# Swapping side chains on a minibinder for a Terriglobus N-acetyltransferase

The starting design is a helical minibinder of 85 residues that meets its target through its first two helices. The target is an N-acetyltransferase family protein from Terriglobus, possibly a single domain of it.

Target sequence: MQIVIRAAEPEDWLTWERLRYALWPGDDEAHGEEISRFFAGEKTDPEHVLLAEAANTAVGFAELSIRTDLPGLEGKRVGYIEGLYVAEQARHQGVARTLLWAARQWAREQGCETFASDREDRIIVDRNFNIPGRAVFLQA

Starting binder: GPPETFKEAVPELFQALLAMGVTPRQLPILFRAYLERDLDATRPADREEMAAILREAGFTEEQIEYAIRYMRENPQFRAARFRRR

A model of the two together, with the target as the first chain:
């Protein structure tokens, strides 16, 4: 399956809102407001948003930030996954792995010292962040 | 220089509207109307439709006039289309 990763653009507003709601249901008014602030250029929780496309359809997204306050990493610029979602019909086809690879690439471009996410209330630090990875990005 | 793409124009418009007192909760109404209805601000009927939507959402006449003028004067809004639903 060909997976294309790209940055979210204002034309993606409705698609991103739908995917966000699938990840975080029950917060309808907050999603629209937060997405609007992001595209207005405000300094917001996600500093970057990636969309994963398969067959010209958005099937997943990742929201990324740079954190400096993580326990054990205080004062370091850490690329961080605030949210990650893959639509059910696209799961187990490498979409999440491709999003994570692109997220790490973004963090490297931002000068982050490492990359992290949380899982079950624990911070998981990417032990291989500085090891060059390979991604296949195909754009139309 | 003036923005050349929709991606560049949206932050400029949104920042101006926020500075004029539009709230972050109001911005989705503008953006959704534009993208879902594929409005073209050079068409009088589309300007009237946009103004009606914004007025109902609580935009002031000054905010409405600015938004419609901005979209009319910036060709990337005329070319923008809703591509993903």
């Amino acid at each position: 399956m060909q997976i294309v990763i790209r940055a979210a653009e204002p034309e993606d507003w409705l698609t991103w809102e739908r995917l966000r709601y699938a990840l975080w249901p029950g917060d309808d008014e907050a999603h629209g407001e937060e997405i609007s602030r992001f595209f207005a250029g405000e300094k917001t929780d996600p500093e970057h948003v990636l969309l994963a496309e398969a067959a010209n359809t958005a099937v997943g997204f990742a929201e990324l930030s740079i954190r400096t306050d993580l326990p054990g990493l205080e004062g370091k610029r850490v690329g961080y996954i605030e949210g990650l979602y893959v639509a059910e019909q696209a799961r187990h086809q490498g979409v999440a792995r491709t999003l994570l690879w692109a997220a790490r690439q973004w963090a490297r471009e931002q000068g982050c010292e490492t990359f992290a996410s949380d899982r079950e209330d624990r911070i998981i630090v990417d032990r291989n962040f500085n090891i060059p990875g390979r991604a296949v990005f195909l754009q139309a | 220089g003036p923005p050349e793409t929709f991606k560049e124009a949206v932050p400029e418009l949104f920042q101006a509207l926020l500075a004029m007192g539009v709230t972050p909760r109001q911005l989705p109404i503008l953006f959704r109307a534009y993208l879902e209805r594929d409005l073209d601000a050079t068409r009088p009927a589309d300007r009237e439709e946009m103004a009606a939507i914004l007025r109902e959402a609580g935009f002031t006449e000054e905010q409405i006039e600015y938004a419609i003028r901005y979209m009319r004067e910036n060709p990337q809004f005329r070319a923008a289309r809703f591509r993903r639903r």

On binder helix 1, F6, K7 and V10 gather around the target's P10, while F14 and Q15 reach the target's A40. Binder helix 2 lays P28, F31 and R32 against the target's W13, and L35 against its L14. The binder's R32 also forms a salt bridge with the target's E17.

All complexes here are computer models, so every binding outcome is a prediction rather than a measurement. Each variant is made from, and compared with, the leading design at that point, called the parent.

## R25→I and F31→R

Together these helix 2 swaps give a predicted loss. In the parent, R25 only grazes the target's E33, while F31 rests on the target's P10 and W13. The variant cannot be placed reliably, so its contacts are unknown. Putting a charge against nonpolar rings could be costly, but neither swap is tested alone.

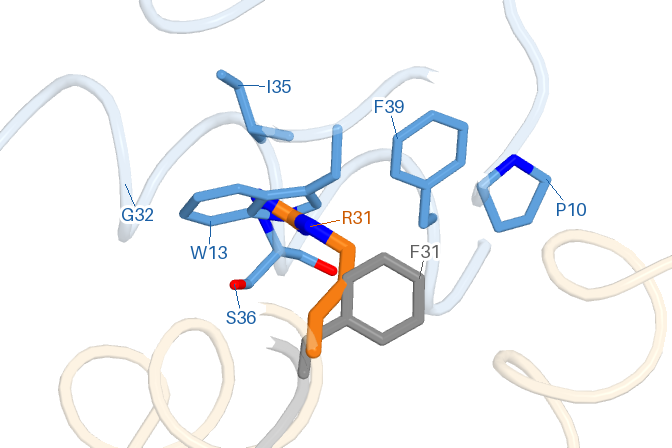
F31→R is overlaid on the parent's pose near target P10 and W13, with the old side chain gray, the new one orange and target residues blue. Only one of the repeated predictions is pictured each time, with dashes for its possible hydrogen bonds; the description keeps to bonds found in a majority of the models.

## K7→R

This swap brings a large predicted gain, and the variant becomes the parent. Lysine lies against the target's E9 and P10. Arginine keeps the P10 contact and forms a salt bridge with E9, while the binder's L35 picks up the target's W13. The broad guanidinium group suits a carboxylate, though the benefit may also come from better packing.

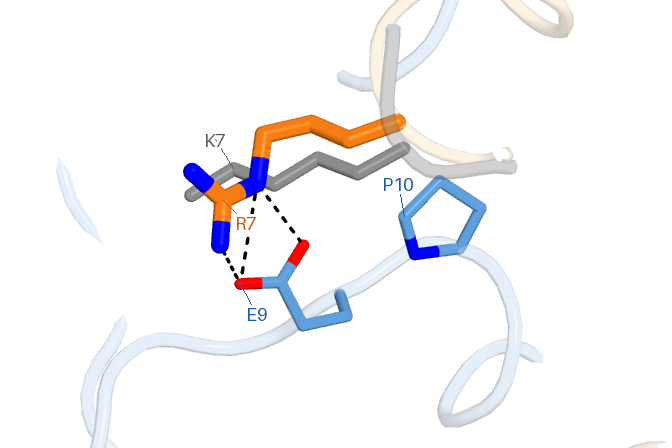
K7→R is shown with target E9 and P10.

## F31→M

Methionine at position 31 produces a predicted loss. It still touches the target's W13 but gives up P10, and a new contact between binder R25 and target E33 does not compensate. A flexible chain probably spans the two target rings less well than flat phenylalanine does.

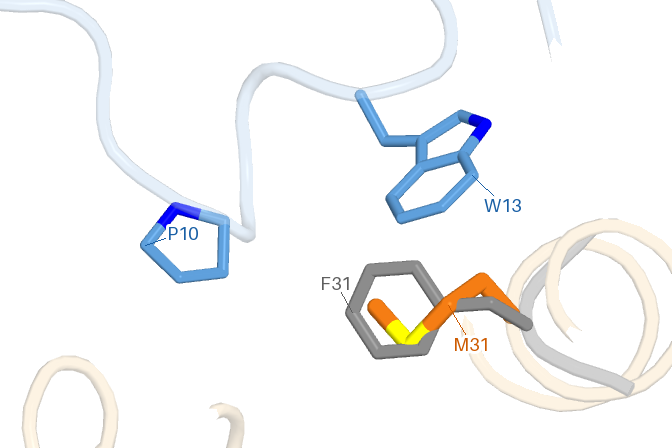
F31→M is shown with target P10 and W13.

## P28→A and R78→K

The pair yields a large predicted gain, and both swaps carry forward. Alanine keeps proline's contacts with the target's W13 and G32 but no longer rests on S36, and the binder's P11 loses its hold on target A40. Position 78, in helix 5, makes no lasting target contact with either residue. Alanine may fit more easily or make helix 2 more regular, but the two swaps' contributions cannot be separated.

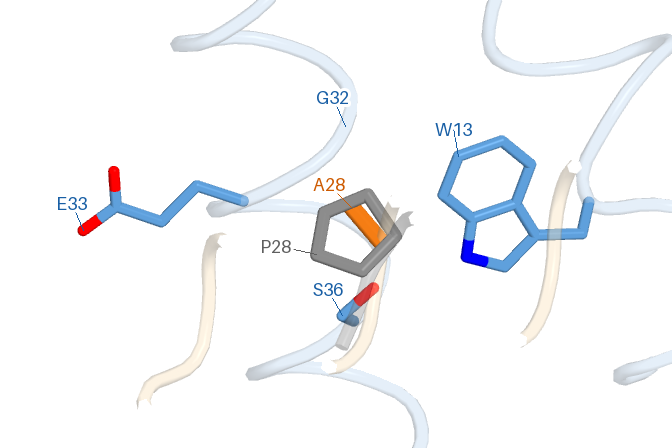
P28→A is shown with target W13, G32, E33 and S36.

## F31→W

A large predicted loss follows this swap. Tryptophan retains the target's P10 and W13 and adds a hydrogen bond to the P10 backbone. Other helix 2 contacts appear too, but on helix 1, R7 loses target P10 and F14 loses target S36. The larger ring may push helix 1 out of position, at a cost the added bond cannot repay.

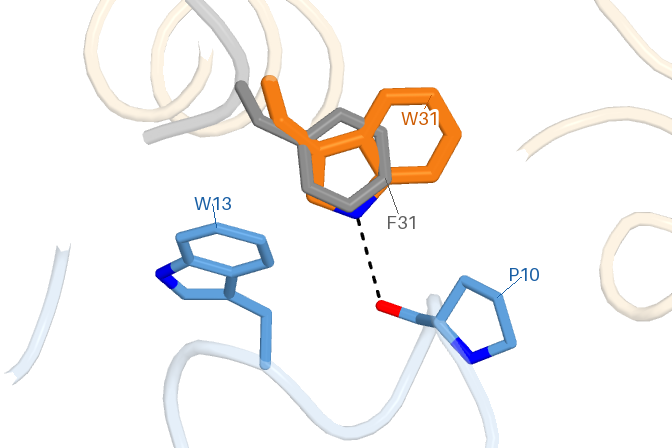
F31→W is shown with target P10 and W13.

## A28→M

Lengthening this side chain causes a large predicted loss. Methionine touches the target's W13 and G32 just as alanine does, and the binder's P24 even gains a backbone hydrogen bond to target S36. These contacts do not explain the result. Crowding is plausible, since a target glycine lets a neighboring helix approach closely, leaving little spare room.

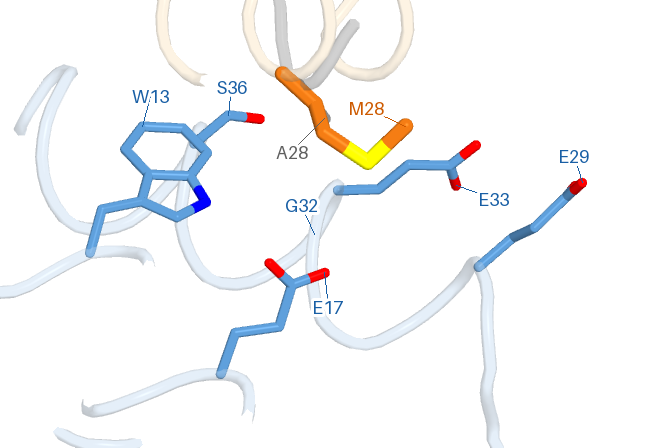
A28→M is shown with target W13, G32 and S36.

## V10→L

With leucine here, the predicted loss is large. Both side chains touch the target's P10, but binder F14 now loses target F39, and binder L35 loses target W13. One extra carbon and a different branch point seem enough to unsettle both helices.

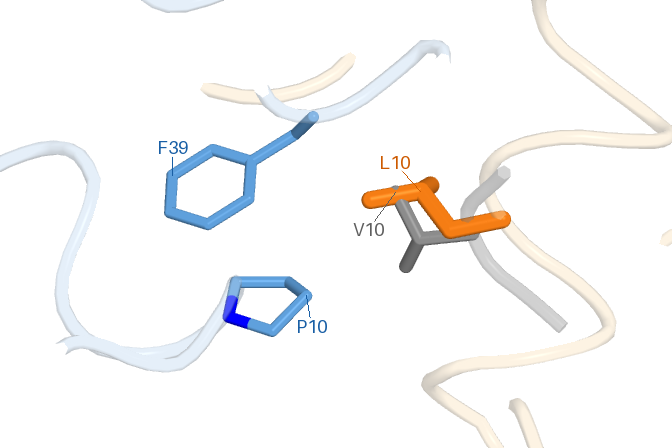
V10→L is shown with target P10 and F39.

## R85→Y

Predicted binding is essentially unchanged, and the parent stays. The binder's terminal arginine only brushes the target's T15, and tyrosine finds no stable partner, so little is at stake.

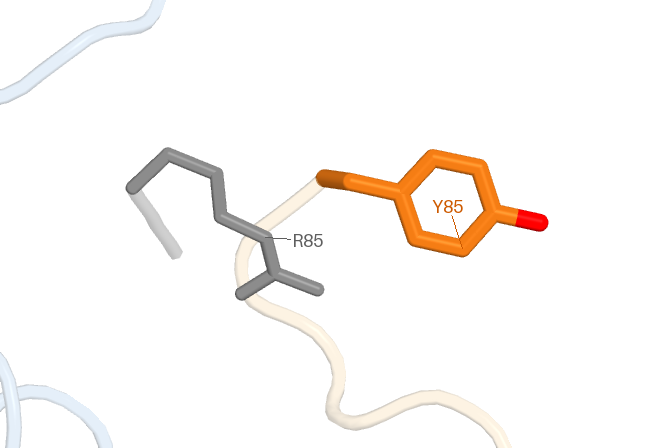
R85→Y is shown with the parent overlaid on the variant's pose and no target residue close enough to draw.

## I29→V and P44→E

These swaps leave the prediction about level, and neither is kept. Binder positions 29, in helix 2, and 44, in helix 3, make no consistent target contact before or after, which likely explains the indifference.

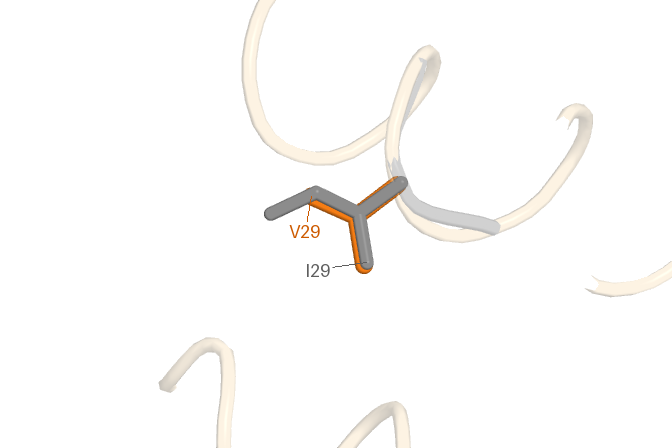
I29→V is shown with no target residue close enough to draw.

## P11→K

Lysine gives a predicted gain, making this variant the new parent. Proline only skims the target's F39 and A40, whereas lysine settles against A40. Elsewhere, binder F14 gains target W13 and binder P24 and L27 engage target S36, although binder R32 lets go of W13. No salt bridge appears, so the benefit may come from lysine's aliphatic stem or from removing a proline from helix 1.

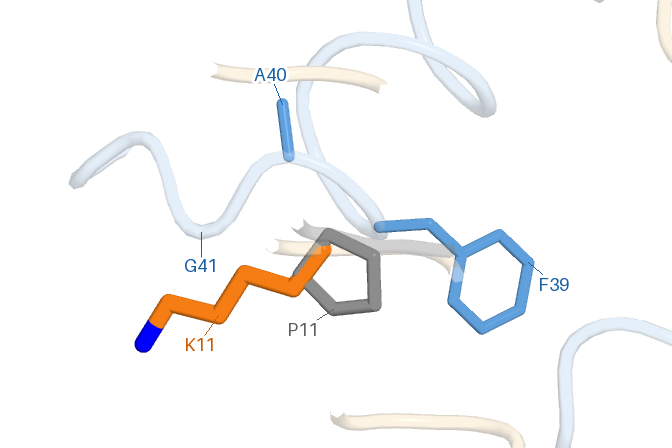
P11→K is shown with target F39, A40 and G41.

## R25→D

Reversing this charge makes little predicted difference, and the swap is not kept. Aspartate touches the target's E33 as arginine does, now bringing like charges together, and binder L35 loses target W13. Water may screen the repulsion at what appears to be an edge of the interface.

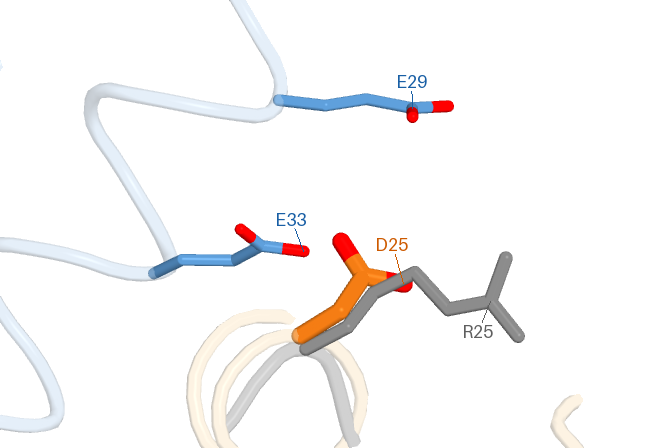
R25→D is shown with target E29 and E33.

## R7→I

The prediction holds roughly steady, and the parent retains arginine. In the parent, R7 makes a salt bridge to the target's E9, hydrogen-bonds to the backbone of A8 and touches P10. Isoleucine simply lies against E9 and P10. The salt bridge therefore looks dispensable: nonpolar packing may serve equally well, although the contacts do not reveal why lysine fared worse earlier.

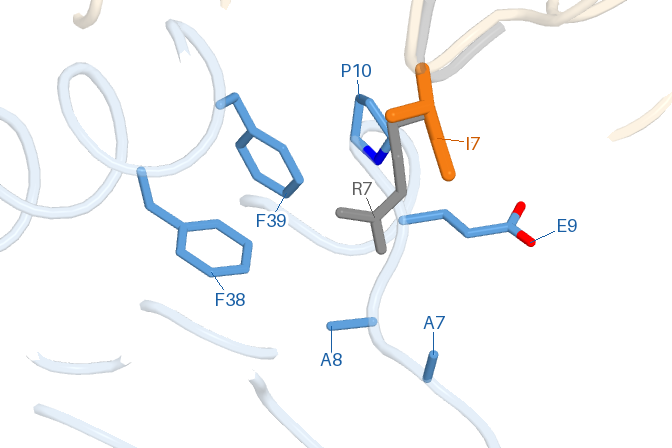
R7→I is shown with target A8, E9 and P10.

## V10→E

Glutamate brings a large predicted loss. Valine sits against the target's P10, but this variant has no dependable pose from which to read new contacts. Glutamate is both longer and charged; given the leucine result, the site probably needs a compact, nonpolar shape.

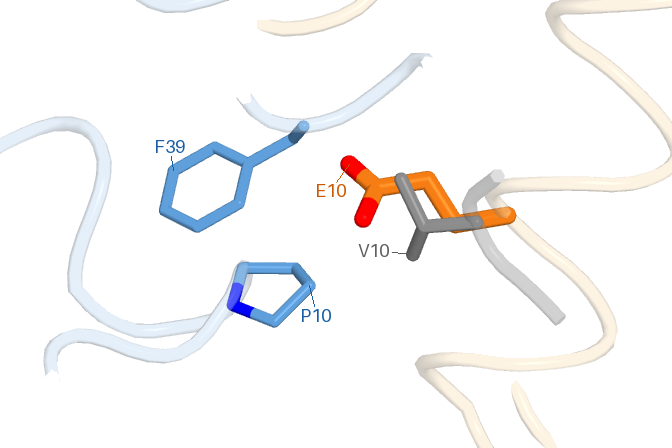
V10→E is shown with target P10 and F39.

## R25→E

This variant is predicted to bind about as well as the parent and is set aside. Arginine's contact with the target's E33 disappears, and glutamate comes near the similarly charged target E29. As with aspartate, charge seems to matter little here.

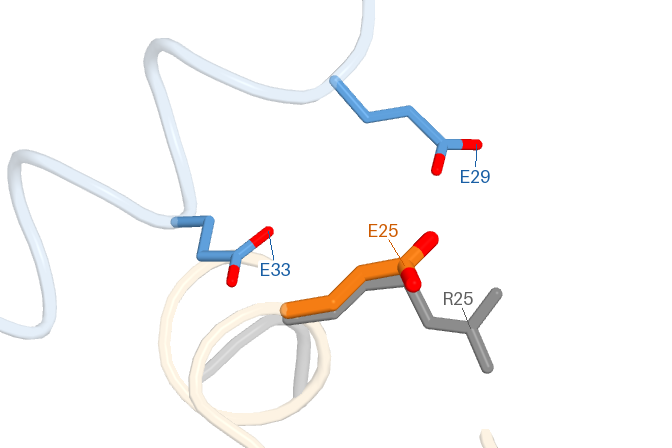
R25→E is shown with target E29 and E33.

## R32→Q

Neither a clear gain nor a clear loss is predicted, so arginine stays. Glutamine replaces the salt bridge to the target's E17 with a hydrogen bond, keeps L14 and adds W13, while binder A28 loses W13. A neutral polar tip on a long side chain apparently does the same job.

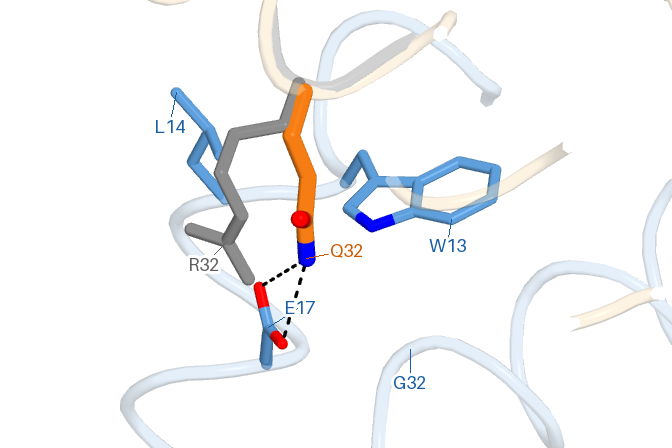
R32→Q is shown with target W13, L14 and E17.

## L35→F

The aromatic swap leads to a large predicted loss. Leucine touches the target's W13 and L14, whereas phenylalanine meets E11 and L14, and the binder shifts. Binder F6 and R7 both lose target P10, and R7 loses its salt bridge to target E9. New contacts with target E11 do not make up for this, suggesting that the ring is too bulky for the original seat.

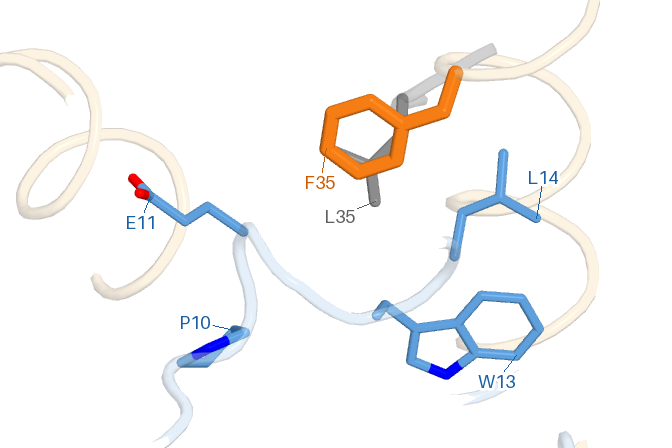
L35→F is shown with target E11, W13 and L14.

## R85→Q

Glutamine has no appreciable predicted effect and is not adopted. Neither it nor arginine holds a steady target contact, consistent with a loosely engaged tail.

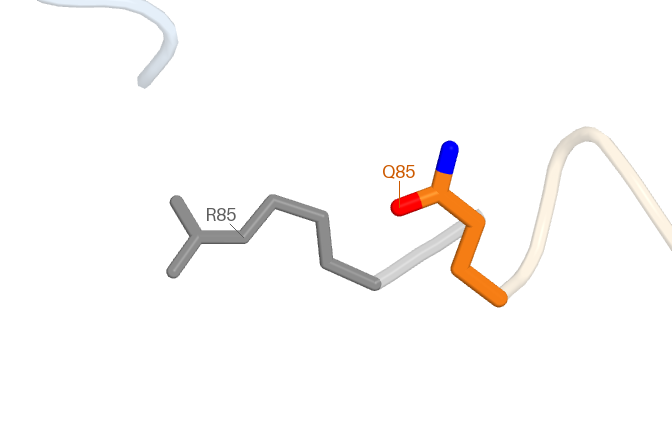
R85→Q is shown with the parent overlaid on the variant's pose and no target residue close enough to draw.

## The final design and what the target wants

The best design combines K7→R, P11→K, P28→A and R78→K. It shows a large predicted gain over the start, with a confidently modeled interface.

Final binder: GPPETFREAVKELFQALLAMGVTPRQLAILFRAYLERDLDATRPADREEMAAILREAGFTEEQIEYAIRYMRENPQFKAARFRRR

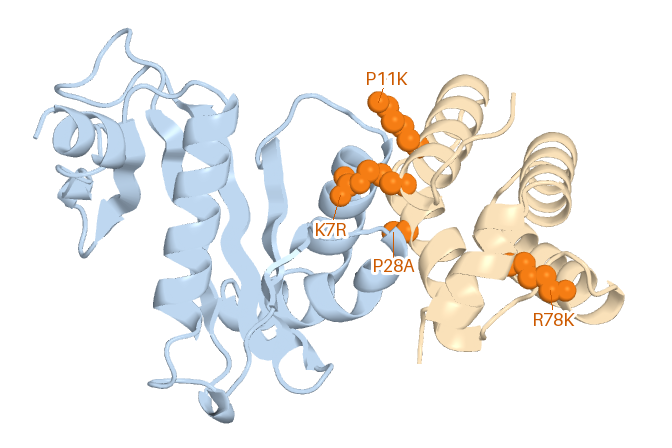
The final complex shows the target in pale blue, the binder in pale orange and the side chains that differ from the start as orange spheres.

The predictions favor a closely fitted nonpolar core over the target's P10, W13, L14 and G32. On the binder, that means compact valine at 10, small alanine at 28, phenylalanine at 31 and leucine at 35. Binder F6, F14, Q15 and P24 surround this core, though none is tested by a swap.

At the rim, the models favor arginine or isoleucine at binder position 7, beside the target's E9 and P10, and lysine over proline at position 11, beside the target's A40. Position 32 accepts arginine or glutamine as a partner for the target's E17. Position 25 tolerates either charge, and position 85 appears to matter little.

What the predictions disfavor is added bulk at binder positions 10, 28, 31 or 35, a charge in place of V10, and a flexible chain in place of F31. Against this target, a precise fit in the core appears to count for more than an extra polar bond.